# Ranking minibinder mutants against a bacterial mannose-6-phosphate isomerase

The target is a bacterial mannose-6-phosphate isomerase of the cupin superfamily: MIHRATELETFAKEMFGGPGDVHFTKIVPAEGLAGKGRLFNIGLLKPGCAVGMHGHKGEMEIYYILEGHGLYNDNGTETPVGPGDVTVCPDGESHGLLNTGDTDLKMVALILFAQ

The starting design is a helical minibinder of 77 residues: STEEAYRREAEVIIEFAERRLRETGDIEEVIAAAEEQLEEFAHELFGDAEYKSPPGRALFEEQVAILRRRLEAVAAQ

Predicted complex (target, then binder):
């Protein structure tokens, strides 16, 4: 099966109280993840936009940064991230991501169920 | 529709919760995790403003009710 790029679902929403919207593209919807996870998206944050701080329970989340630069909030500690960086929020932890750059911040987000 | 997408993806969360309950037997821990997942998914799909308004919140509450009923059925086996 092939999911064509022009047919992927896209939408924009404010996320967890962060400034602005996050533009999502669903790469594979949750029902296609074989019961192993619930999210596999591209996230695009315009300059100054953010995914606000939020936690994970019974699951973990990975961001793979493709383009741009931001601040990753790791349980309250903010660290710069850029292209090629990978962030991991384990089960029971919290995180957020802010675009601090002048260009779009693009990343892949993956949520896997714990265990 | 966004509502249909929420129900479809919520089914994934509920099915995982059922499997988790069969493995661990801890219904309260499984409910707590799955409810948080359903809530975060509602934020993702409806945004904070719509989650706090009737369409998004009503769908979240519907799925929590379904979750609890299905987990109780598993626990009764």
């Amino acid at each position: 099966m092939i999911h064509r790029a022009t047919e992927l679902e896209t939408f924009a929403k404010e996320m967890f109280g962060g400034p602005g919207d996050v533009h999502f593209t669903k790469i594979v919807p949750a029902e296609g993840l074989a019961g192993k996870g619930r999210l596999f998206n591209i996230g695009l944050l315009k300059p100054g936009c953010a995914v606000g701080m939020h936690g994970h329970k019974g699951e973990m989340e990975i961001y793979y940064i493709l383009e741009g630069h931001g601040l990753y909030n790791d349980n309250g500690t903010e660290t710069p991230v850029g292209p090629g960086d990978v962030t991991v929020c384990p089960d029971g932890e919290s995180h957020g991501l802010l675009n601090t750059g002048d260009t779009d911040l693009k990343m892949v987000a993956l949520i896997l169920f714990a265990q | 529709s966004t509502e249909e997408a929420y129900r479809r993806e919520a089914e994934v969360i509920i099915e995982f919760a059922e499997r988790r309950l069969r493995e661990t037997g801890d219904i309260e821990e499984v409910i707590a995790a799955a409810e948080e997942q359903l809530e975060e998914f509602a934020h993702e799909l409806f945004g904070d403003a719509e989650y706090k308004s009737p369409p998004g919140r009503a769908l979240f509450e519907e799925q929590v009710a379904i979750l609890r009923r299905r987990l109780e059925a598993v626990a009764a086996q």

The site combines exposed aromatic rings, charged side chains and glycine-containing loops. Binder helix 1 lies against target A30, E31 and F113, near the positive charges of K26 and R38. Helix 2 runs from target K57 and G58 past R38 to F11, M15 and F16. Helix 3 meets target K13 and the loop that follows it.

All structures here are computed, as is each verdict on whether binding improves, declines or holds; nothing is measured. Each mutant is made from the current lead, the best design so far, and compared with it.

## 1. D48→T

By the model, D48→T leaves the chance of binding about the same. Binder D48 rests on target F16 and hydrogen-bonds to the backbone of G17. Threonine keeps that bond and trades the packing for hydrogen bonds to target E14 and the F16 backbone. The richer network brings no clear advantage, and the starting design remains the current lead.

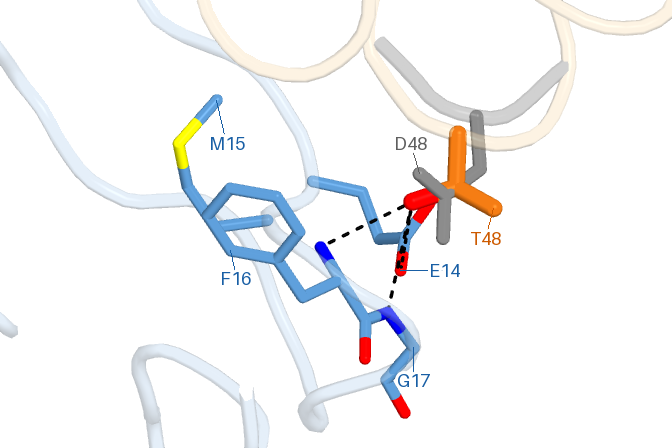
Binder D48→T beside target E14, M15, F16 and G17, with the old side chain gray, the new one orange and target residues blue. Each close-up shows one of several predicted models, with close polar atoms joined by dashes; the discussion ignores those that don't recur across predictions.

## 2. E9→V

With E9→V, the binder is predicted to be far less likely to bind. Binder E9 forms a salt bridge with target K26 and touches A30, whereas the mutant cannot be placed reliably. A short, nonpolar valine probably cannot replace a carboxylate beside this positive patch.

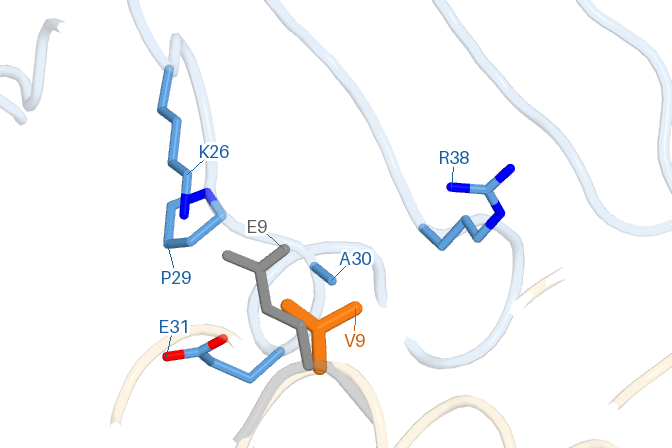
Binder E9→V, overlaid on the earlier pose, near target K26, A30, E31 and R38.

## 3. F16→I

The model rates F16→I far less likely to bind. The ring of binder F16 lies against target F113, and with isoleucine no dependable arrangement emerges. Both side chains are hydrophobic, so shape may matter, but the contacts do not explain so large a drop.

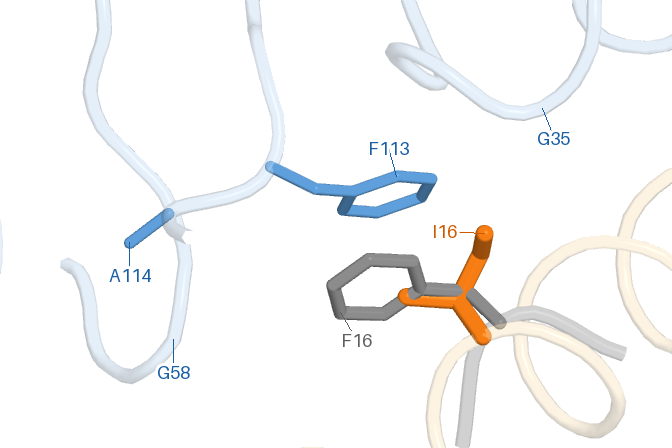
Binder F16→I with target G35, G58, F113 and A114.

## 4. R19→E and A32→G

Together, R19→E and A32→G make binding much less likely in the model. Binder R19 hydrogen-bonds to the backbone of target G35, while binder A32 only grazes target K57. The mutant's position on the target is uncertain. Glutamate reverses a charge and glycine tends to loosen helices, so either could contribute.

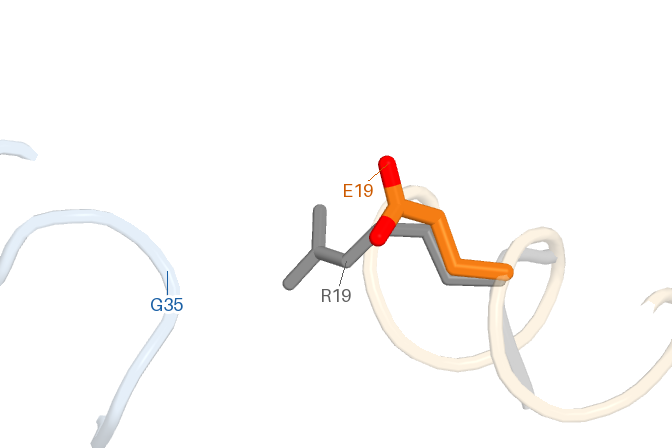
Binder R19→E, overlaid on the earlier pose, beside target G35.

## 5. R19→E

On its own, R19→E is less likely to bind, by the model. Glutamate cannot donate arginine's hydrogen bond to target G35 and finds no lasting partner, and binder E44 also leaves target L39. The cost may come from the reversed charge as much as from either lost contact. The milder decline suggests that A32→G adds to the harm in the previous mutant.

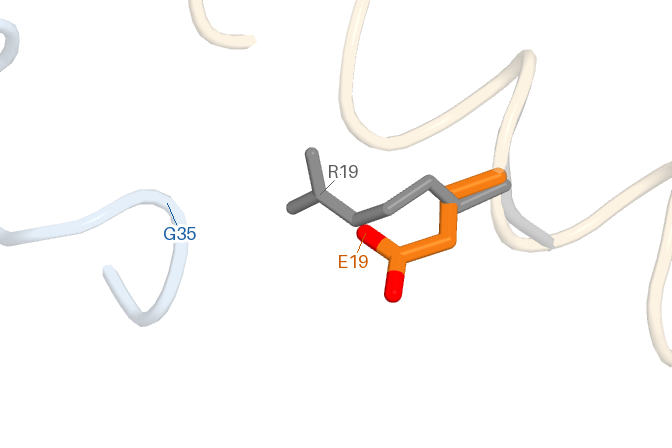
Binder R19→E next to target G35.

## 6. V12→I

V12→I lowers the predicted likelihood of binding. Isoleucine touches the same target residues as valine, A30, E31 and F113, but binder E44 loses its contact with target L39. One reading is that this spot is already full, and an extra carbon nudges the binder out of position.

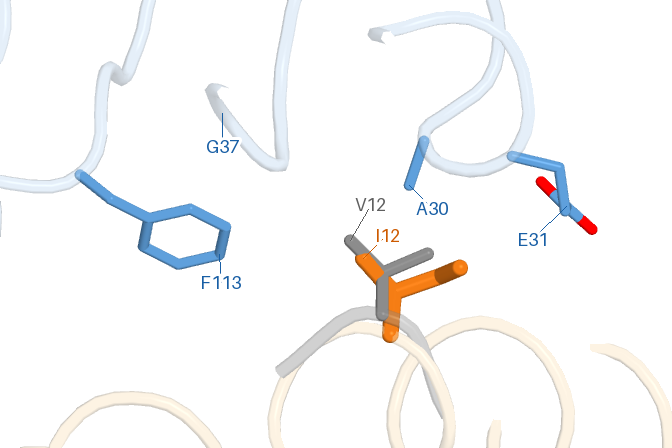
Binder V12→I among target A30, E31, G37 and F113.

## 7. E40→R

The E40→R mutant is computed to be less likely to bind. Binder E40 leans on target F16 and pairs with R38, though it also lies near the negative charge of target E59. With arginine, the model offers no trustworthy placement. A long, positive side chain may crowd this spot and repel target R38.

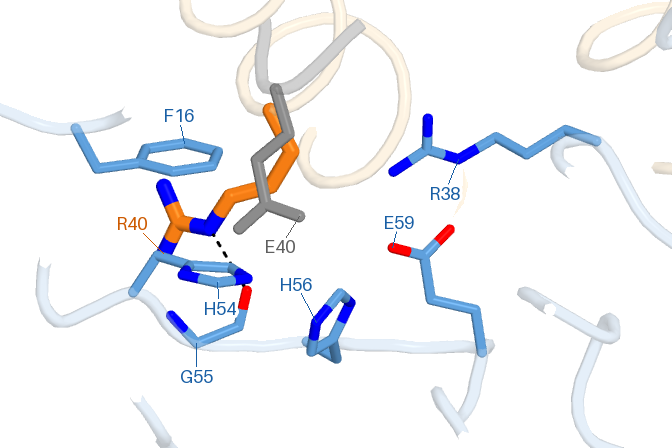
Binder E40→R with target F16, R38, G55 and E59.

## 8. F16→V

After F16→V, the design is about as likely to bind as before, by the model. Valine keeps the contact with target F113 and adds one with G35, while binder R19 loses its hydrogen bond to that glycine. An aromatic ring thus appears dispensable here, though why isoleucine fares so much worse is unclear. The starting design is still the current lead.

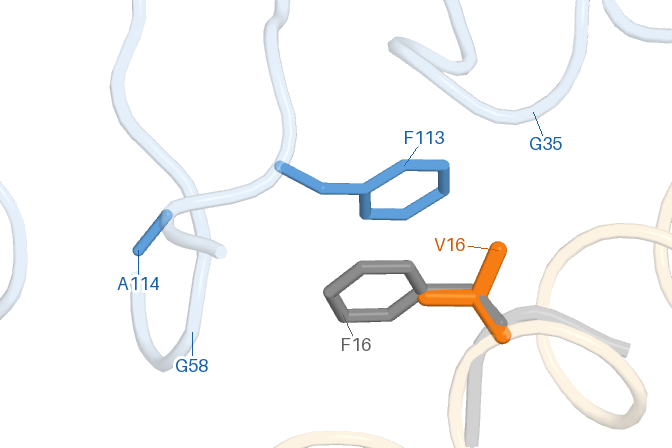
Binder F16→V with target G35, G58, F113 and A114.

## 9. A5→M and D48→T

Combining A5→M with D48→T makes the design more likely to bind, by the model. Binder A5 has no consistent partner, but the longer methionine reaches target E9. Binder T48 again hydrogen-bonds to target E14 and the F16 backbone, and binder E44 parts from target L39. Because D48→T alone changes little, the gain probably comes from methionine or from the pairing. Both substitutions enter the current lead.

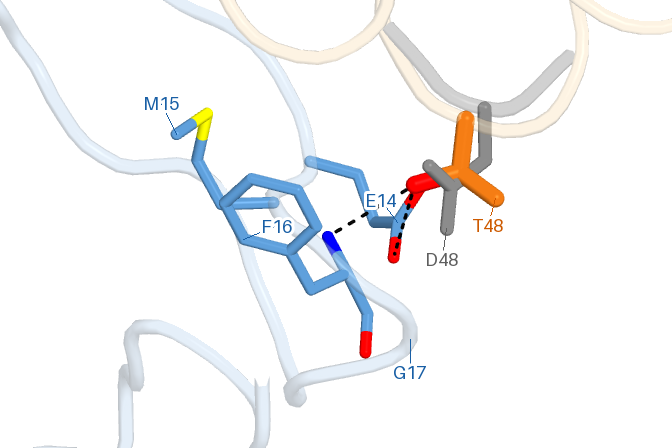
Binder D48→T against target E14, M15, F16 and G17.

## 10. F41→A

F41→A raises the modelled likelihood of binding and is carried forward. Binder F41 only brushes target K26 and R38, and alanine retains a faint contact with R38. No new interaction accounts for the gain. Removing a bulky ring may give these charged target side chains more room.

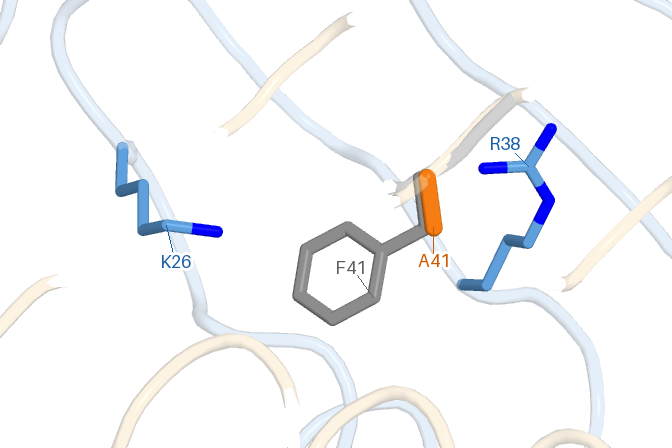
Binder F41→A near target K26 and R38.

## 11. E50→D

The prediction for E50→D is essentially unchanged, so the current lead stays. Binder E50 forms a salt bridge with target K13, which the shorter aspartate hardly reaches. Binder T48 gains contacts with target E14. Either these compensate or the salt bridge contributes little.

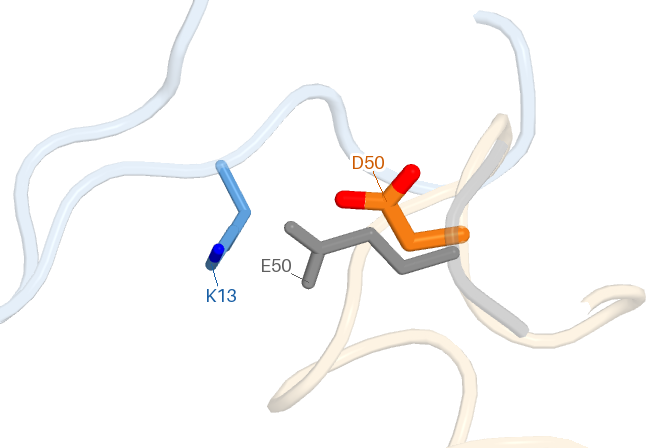
Binder E50→D beside target K13.

## 12. E50→W

E50→W is neither clearly more nor less likely to bind in the model, and is not kept. Tryptophan gives up the salt bridge to target K13 and makes no stable contact in return. Taken with aspartate, this suggests that the bridge is expendable, as charge pairs exposed to water often are.

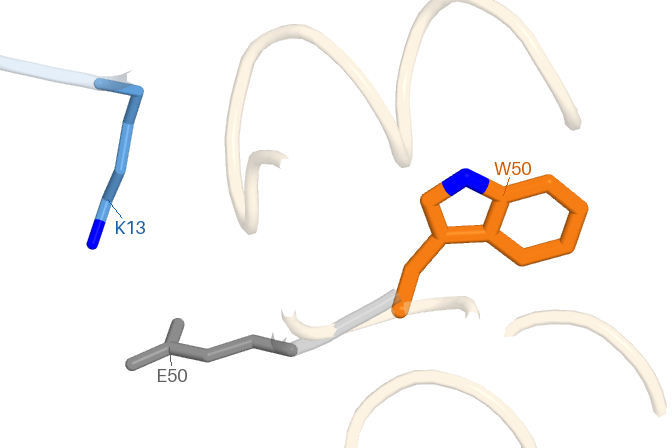
Binder E50→W beside target K13.

## 13. F46→L

The model finds F46→L more likely to bind, and this mutant becomes the current lead. Both side chains merely skim target K13. The differences appear on helix 1, where binder T2 now meets target F11 and K13, and binder M5 also reaches F11. The smaller leucine may let that helix settle closer, showing how a substitution can act indirectly.

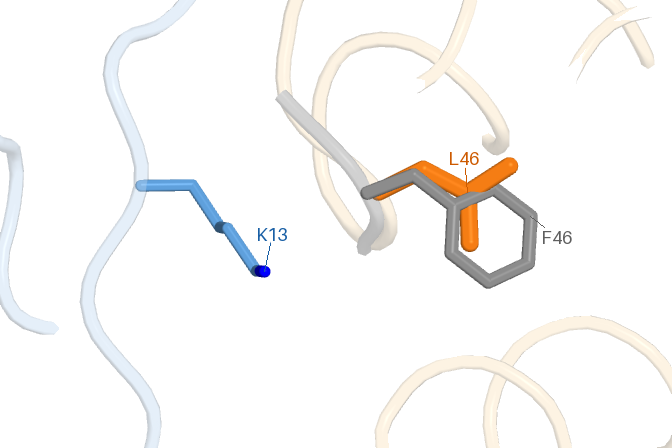
Binder F46→L near target K13.

## 14. T2→F and Q37→H

With T2→F and Q37→H, binding is predicted to be less likely. Phenylalanine keeps threonine's contacts with target F11 and K13. Histidine sits against target G58 and F113 but lacks glutamine's hydrogen bonds to the K57 and G58 backbone.

Other contacts shift too. Binder F16 gains target G35, and binder E40 gains target H56 and K57, while binder M5 loses target E9 and K26, and binder R8 stops packing against target E31. The missing hydrogen bonds are a plausible cause, but neither substitution is tested alone.

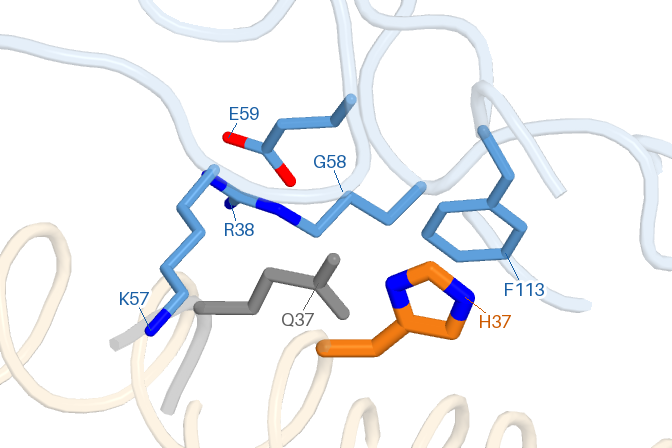
Binder Q37→H with target K57, G58, E59 and F113.

## 15. E9→W

E9→W leaves the design far less likely to bind, by the model. In the current lead, binder E9 touches target A30 and forms a salt bridge with R38. The tryptophan mutant has no convincing bound position. Small and large hydrophobic replacements both fare badly, which points to a need for the negative charge.

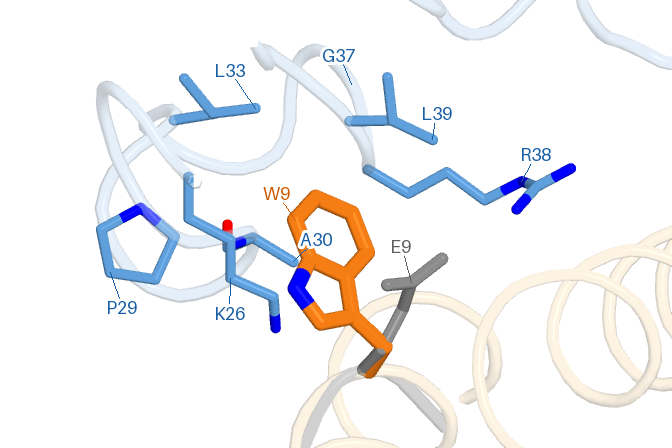
Binder E9→W, overlaid on the earlier pose, near target K26, A30, R38 and L39.

## 16. A41→R

The computed likelihood of binding falls steeply with A41→R. Alanine makes only glancing contact with target R38, and the arginine mutant cannot be positioned with confidence. Arginine restores bulk and brings a positive charge toward target K26 and R38, so crowding and repulsion are both plausible.

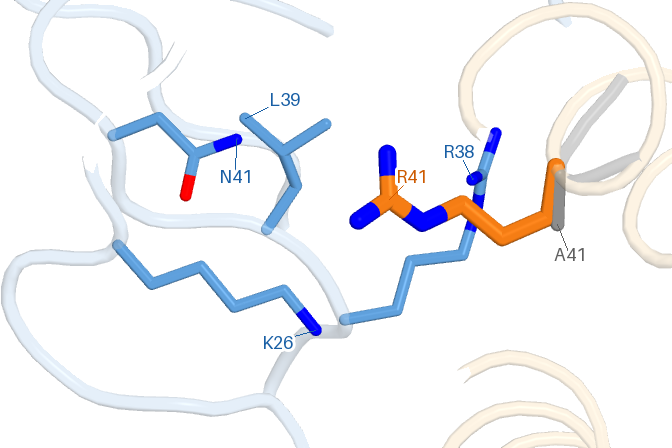
Binder A41→R, overlaid on the earlier pose, near target K26, R38, L39 and N41.

## 17. M5→I

By the model, M5→I is about as likely to bind as the current lead. Isoleucine keeps methionine's contacts with target E9 and K26 but misses F11. Meanwhile, binder T48 adds a hydrogen bond to the backbone of target E14, and binder R8 no longer sits near the like charge of target K26. Either hydrophobic side chain seems adequate, and methionine stays.

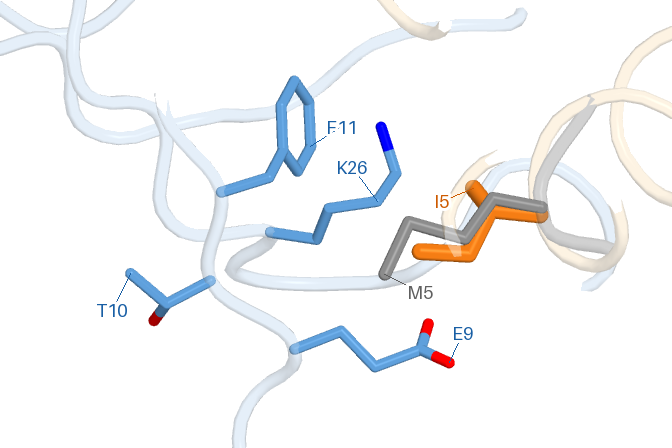
Binder M5→I with target E9, T10, F11 and K26.

## 18. E40→N

E40→N is more likely to bind, by the model, and joins the current lead. Asparagine still rests on target F16, but exchanges the salt bridge with R38 for a hydrogen bond to the G55 backbone. Binder T48 gains a hydrogen bond to target E14 and loses one to G17. Between positive R38 and negative E59 on the target, either charge faces some repulsion, which may explain why a neutral amide outranks both glutamate and arginine.

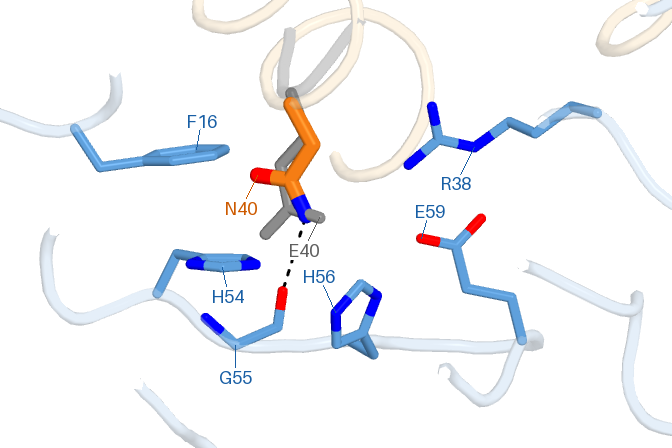
Binder E40→N with target F16, R38, G55 and E59.

## 19. H43→Q and L45→N

Making H43→Q and L45→N together preserves the predicted likelihood of binding. Glutamine lies against target F16 as histidine does, and asparagine replaces leucine's contact with target F11 by a hydrogen bond to K26. Binder E9 gains a salt bridge with that lysine, while binder T2 loses target F11 and K13, and binder E44 loses target M15. Gains and losses may cancel, and neither substitution is kept.

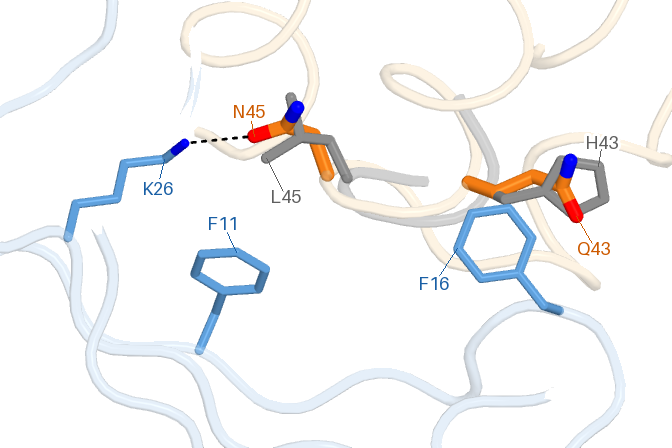
Binder H43→Q and L45→N near target F11, F16 and K26.

## The final design and what the target favors

The best design overall carries A5→M, E40→N, F41→A, F46→L and D48→T. By the model, it is far more likely to bind than the start, and its interface is predicted with confidence.

Final sequence: STEEMYRREAEVIIEFAERRLRETGDIEEVIAAAEEQLENAAHELLGTAEYKSPPGRALFEEQVAILRRRLEAVAAQ

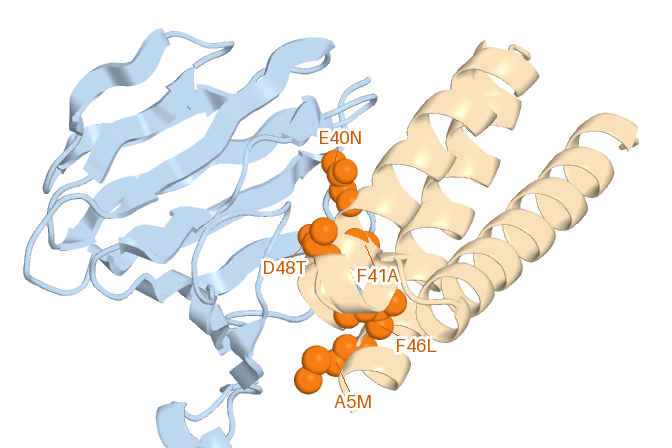
The whole final complex, with the target pale blue, the binder pale orange and the side chains that differ from the start as orange spheres.

On helix 1, the predictions favor methionine or isoleucine at position 5, glutamate at 9 facing target K26 and R38, and valine at 12 against target A30, E31 and F113. Position 16 accepts phenylalanine or valine beside target F113, and arginine is preferred to glutamate at 19.

On helix 2, they favor keeping glutamine at 37 and placing neutral asparagine at 40, both hydrogen-bonded to the target's backbone. Alanine at 41 and leucine at 46 outrank phenylalanine despite minimal contact. On helix 3, threonine or aspartate at 48 engages the loop around target F16, while position 50 tolerates very different side chains.

The predictions argue against hydrophobic replacements for binder E9, isoleucine at 12 or 16, arginine at 40 or 41 near target R38, and probably glycine at 32. Overall, they favor closely fitted hydrophobic groups, polar groups that reach the target's backbone, and charges chosen with every nearby target charge in mind.